The target is human grifin (GRIFIN), a galectin-related protein of the eye lens.

Target sequence: MAVQSKAFCAGGLAPGWKLLVQGHADSGEDRFETNFLLETGDIAFHIKPRFSSATVVGNAFQYGRWGPEQVSSIFPLAPGEPFEIEVSWDAEHFHVYAPEHKVLQFPCRQRPLGATTRVRVLSDHCLAQVELAKRGLSWGDRGY

The site spans several strands and their neighboring loops. It includes basic residues (Lys6, Arg118, Arg120), acidic ones (Glu33, Glu39, Glu69) and hydrophobic ones (Ile43, Phe61, Trp66, Leu122).

The binder is a nanobody, which starts as: QVQLVESGGALVQPGGSLRLSCAASGFTFSDYAMRWYRQAPGKEREWVATISSDSGYTSYADSVKGRFTISRDDARNTVYLQMNSLKPEDTAVYYCTTEGFYDSGTFDYWGQGTQVTVSS

All structures and binding outcomes here are computed from models of the complex, not measured. Each variant is built on the incumbent, the best design so far. The starting nanobody cannot be placed on grifin with confidence.

The first variant changes Asp31 to Ser and Ala33 to Asp in CDR1, and Phe101 to Trp in CDR3. Relative to the start, it is predicted to be a better binder. Asp33 forms salt bridges with target Lys6 and Arg118, while Ser31 grazes target Gln4. The broad ring of Trp101 lies against target Ala2, Arg31, Glu33, Leu122, Ser123 and Asp124. Charge pairing and added surface may both help, but their effects cannot be separated. This becomes the incumbent.

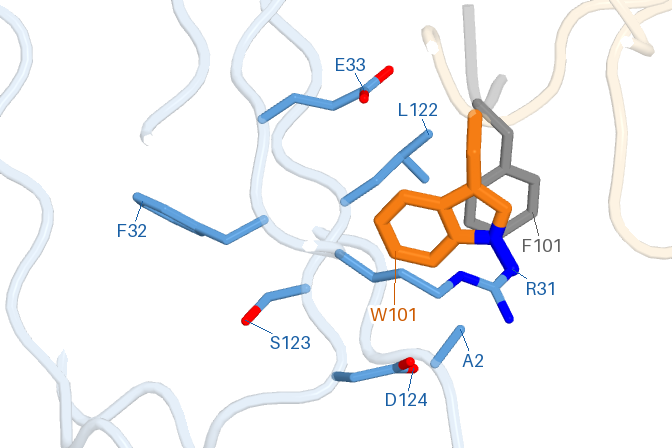
Phe101 to Trp, with the old side chain gray, the new one orange, and target residues including Arg31, Glu33 and Leu122 blue. Only one of the repeated predictions is pictured each time, with dashes for its possible hydrogen bonds; only those that persist from model to model count as bonds in the text.

When Glu99 to Val and Thr106 to Gly are introduced in CDR3, the modeled complex is weaker. Glu99 had a salt bridge with target Arg120, Thr106 had no lasting contact, and the variant has no reliable placement. The lost charge pair or a floppier loop could be responsible. Neither substitution is kept.

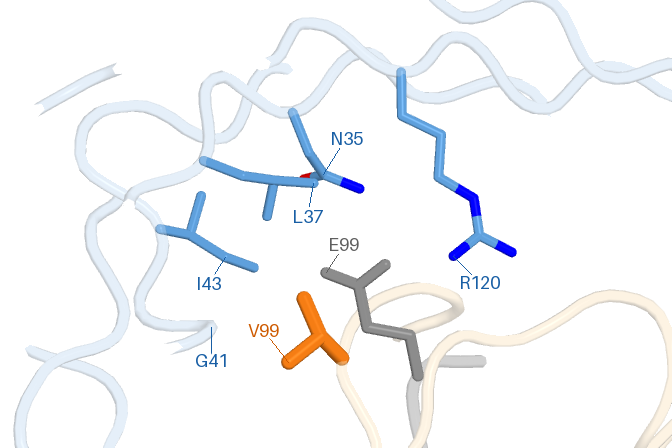
Glu99 to Val, near target Asn35, Ile43 and Arg120.

With Gly56 to Ser in CDR2 and Glu99 to Met, binding is expected to be about the same. Position 56 stays out of steady contact. Met99 trades the salt bridge for packing against target Leu37 and Ile43 and a backbone hydrogen bond to Arg120, which may compensate as the binder shifts. The incumbent stays.

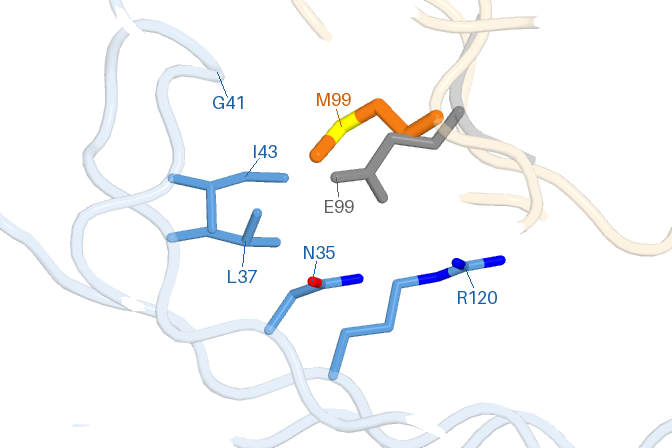
Glu99 to Met, near target Leu37, Ile43 and Arg120.

Relative to the incumbent, Ser53 to Asp in CDR2 makes a far better predicted binder. Serine's hydrogen bond to target Lys6 gives way to salt bridges with both Lys6 and Arg120. The binder also shifts, and its Arg35 hydrogen-bonds to the backbone of target Gly41. The previous variant gained that bond without benefit, so the carboxylate between two positive charges is the likelier cause. Asp53 is carried forward.

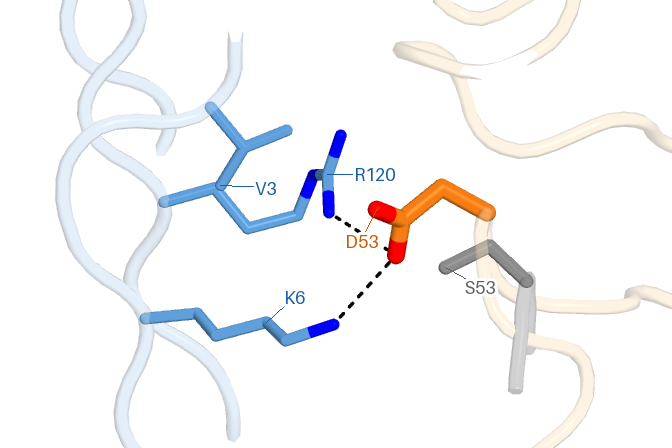
Ser53 to Asp, with target Val3, Lys6 and Arg120.

When Thr97 to Ala, Glu99 to Leu and Ser104 to Arg enter CDR3, the computed complex is far weaker. Leu99 touches target Ile43 but gives up glutamate's bonds to Asn35 and Arg120. Arg104 brings a positive charge near target Arg31, and position 97 makes no steady contact either way. Lost attraction and new repulsion plausibly add up, and the variant is dropped.

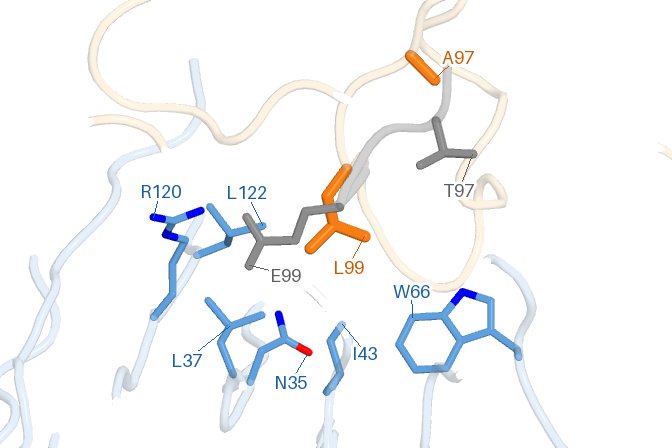
Glu99 to Leu and Thr97 to Ala, with target Asn35, Ile43 and Arg120.

Changing Thr50 to Tyr and Ser59 to Asn in CDR2 would leave predicted binding essentially untouched. Tyr50 rests on target Thr40 and Gly41 and hydrogen-bonds to Arg118, while Asn59 takes over threonine's bond to the Thr40 backbone. Binder Tyr37 loses its bond to target Asp42, so gains and losses may cancel. Neither change is adopted.

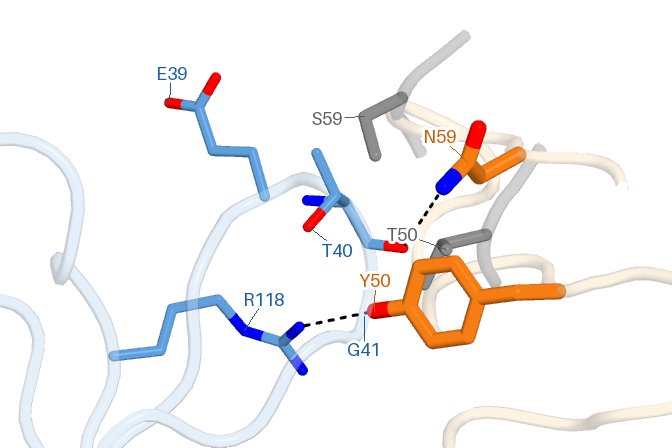
Thr50 to Tyr and Ser59 to Asn, with target Thr40, Gly41 and Arg118.

Pairing Thr50 to Tyr with Tyr57 to Ser gives an equivalent binder in the model. Tyr50 again reaches target Arg118. The small Ser57 still touches target Glu39, but lacks tyrosine's bond to that backbone and its packing against Arg118. The incumbent stands.

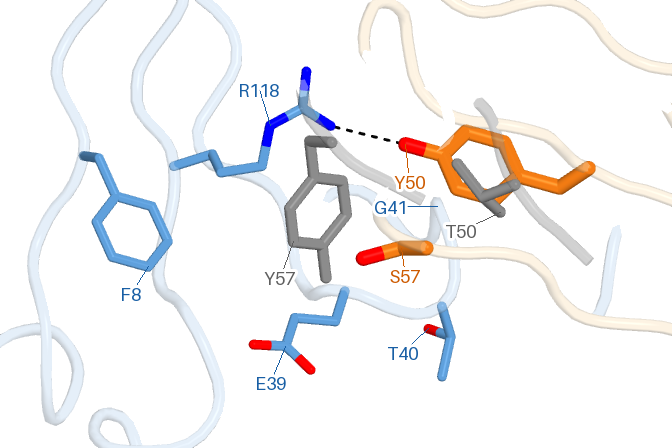
Thr50 to Tyr and Tyr57 to Ser, with target Glu39, Thr40 and Arg118.

When Tyr57 to Ser comes with Thr98 to Arg in CDR3, the predicted complex is much weaker. The binder moves, position 57 loses its hold, and Asp33 swaps target Arg118 for Lys6. Position 98 has no steady contact before or after, so any effect of the arginine is presumably indirect. Both substitutions are discarded.

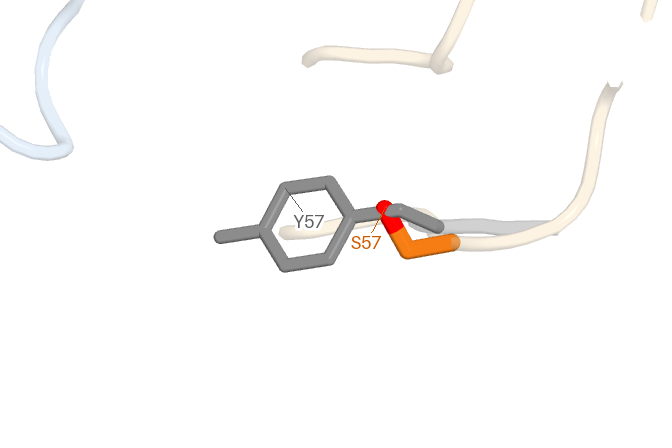
Tyr57 to Ser, with the old binder overlaid on the new pose and no target residue near enough to draw.

If Thr50 to Tyr and Glu99 to Met are combined, binding is expected to be severely compromised. Tyr50 keeps its familiar partners, but Met99 settles against target Ile43, Phe61 and Trp66, without the bonds to Asn35 and Arg120. Binder Asp33 also loses its bridge to target Arg118. Each substitution was tolerated in other company, so the cost of replacing Glu99 seems to depend on context, which now includes Asp53 and Tyr50. The incumbent is unchanged.

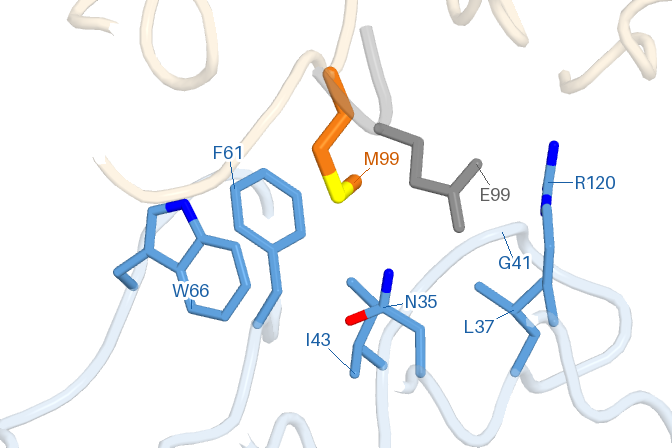
Glu99 to Met, with target Ile43, Phe61, Trp66 and Arg120.

Relative to the incumbent, Tyr32 to Trp in CDR1, Thr50 to Tyr and Thr98 to Lys make a better predicted binder. Trp32 lies against target Leu122 as tyrosine did, Tyr50 bonds to target Arg118, and Lys98 finds no steady partner. The binder resettles, bringing its framework Trp47 onto target Tyr63 and Gly64. No single substitution can be credited, and all three are carried forward.

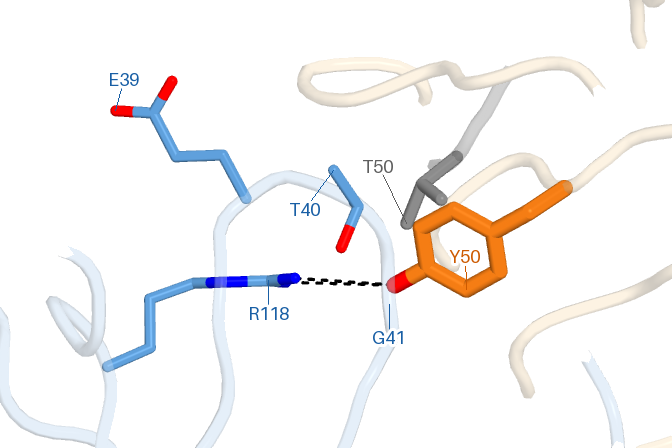
Thr50 to Tyr, with target Glu39, Thr40, Gly41 and Arg118.

When Asp54 to Glu and Tyr57 to Ser are introduced in CDR2, the modeled complex is about as tight. The longer Glu54 makes a salt bridge with target Lys6, where aspartate had no steady contact. Ser57 hydrogen-bonds to target Glu39 but leaves Arg118, perhaps offsetting that gain. Neither is retained.

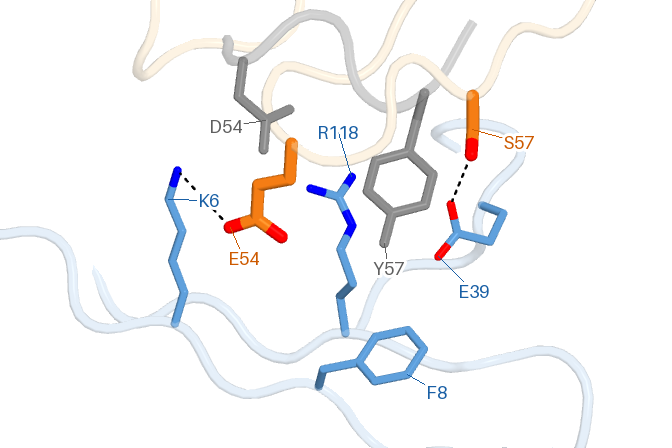
Tyr57 to Ser and Asp54 to Glu, with target Lys6, Glu39 and Arg118.

With Tyr57 to Ser and Ser104 to Arg, predicted binding is largely unaffected. Ser57 keeps only the contact with target Glu39. Arg104, like serine, just brushes target Arg50 and Glu69, and this pose shows no repulsion from Arg31, which may explain the tolerance. The incumbent remains.

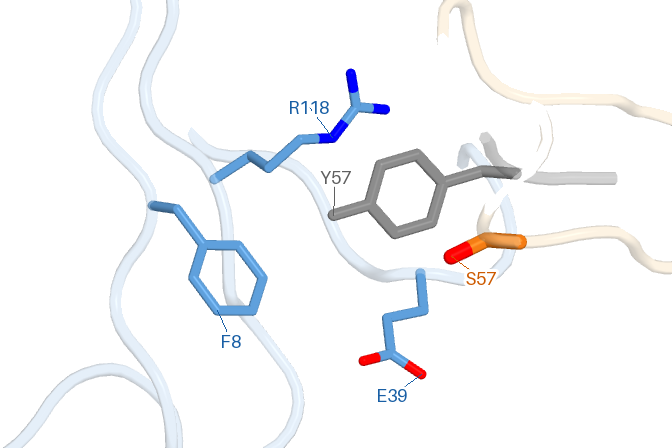
Tyr57 to Ser, with target Phe8, Glu39 and Arg118.

Reverting Trp32 to Tyr, alongside Gly56 to Ser and Tyr57 to Ser, makes a poorer predicted binder. Tyr32 touches target Gln4 and Leu122, Ser57 touches target Glu39, and Ser56 has no stable partner. Binder Glu99 loses its bridge to target Arg120, and binder Phe107 leaves target Phe61 and Trp66. Both serines have appeared in neutral variants, which suggests that the larger Trp32 helps seat CDR3. The variant is set aside.

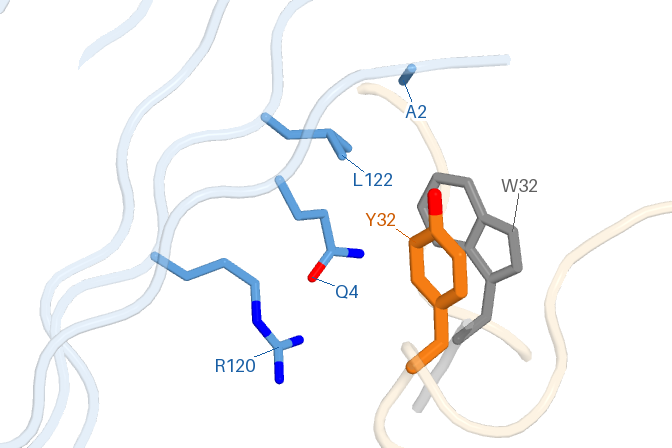
Trp32 to Tyr, with target Gln4, Arg120 and Leu122.

When Tyr57 to Ser is joined by Ala61 to Glu in the framework, the computed complex is neither clearly tighter nor weaker. Ser57 again holds target Glu39 but not Arg118, and neither residue at binder position 61 engages grifin steadily. The incumbent is kept.

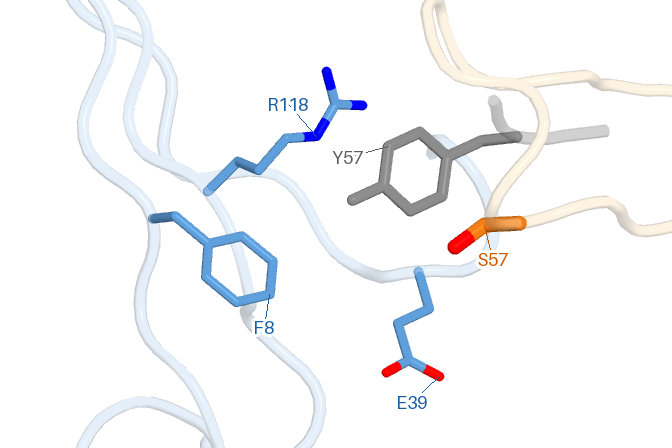
Tyr57 to Ser, beside target Phe8, Glu39 and Arg118.

The best design overall carries Ser31, Trp32, Asp33, Tyr50, Asp53, Lys98 and Trp101. It is predicted to bind far better than the start, with moderate confidence in the modeled interface.

Final sequence: QVQLVESGGALVQPGGSLRLSCAASGFTFSSWDMRWYRQAPGKEREWVAYISDDSGYTSYADSVKGRFTISRDDARNTVYLQMNSLKPEDTAVYYCTKEGWYDSGTFDYWGQGTQVTVSS

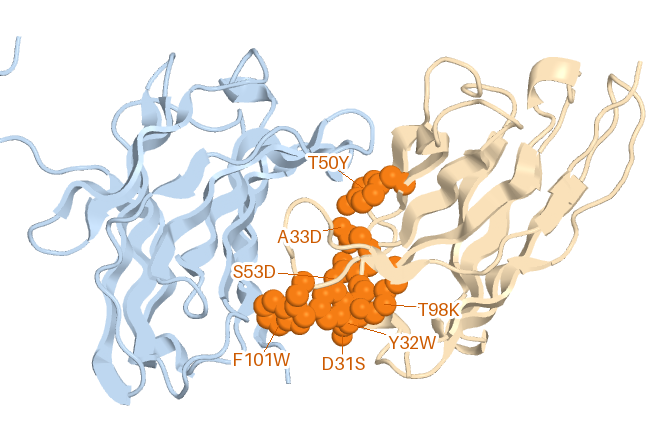
The final complex, with grifin pale blue, the binder pale orange, and side chains that differ from the start as orange spheres.

The predictions favor acidic side chains facing grifin's basic strands: binder Asp53 against target Lys6, and binder Asp33 and Glu99 against target Arg120. Asp53 has the clearest support, being the only substitution tested alone.

Around these charges, the models favor large aromatics. Binder Trp32 and Trp101 cover target Leu122, while Tyr50 reaches target Thr40, Gly41 and Arg118. The unvaried binder residues Trp47, Tyr102 and Phe107 extend the interface over the region around target Trp66. Binder Tyr57 can often shrink to serine, and changes at 54, 59 and 61 bring no evident gain.

The predictions argue against a hydrophobic residue at binder position 99, which at best breaks even. More tentatively, they also disfavor arginine at 98, a return to tyrosine at 32, and a positive charge placed near target Arg31.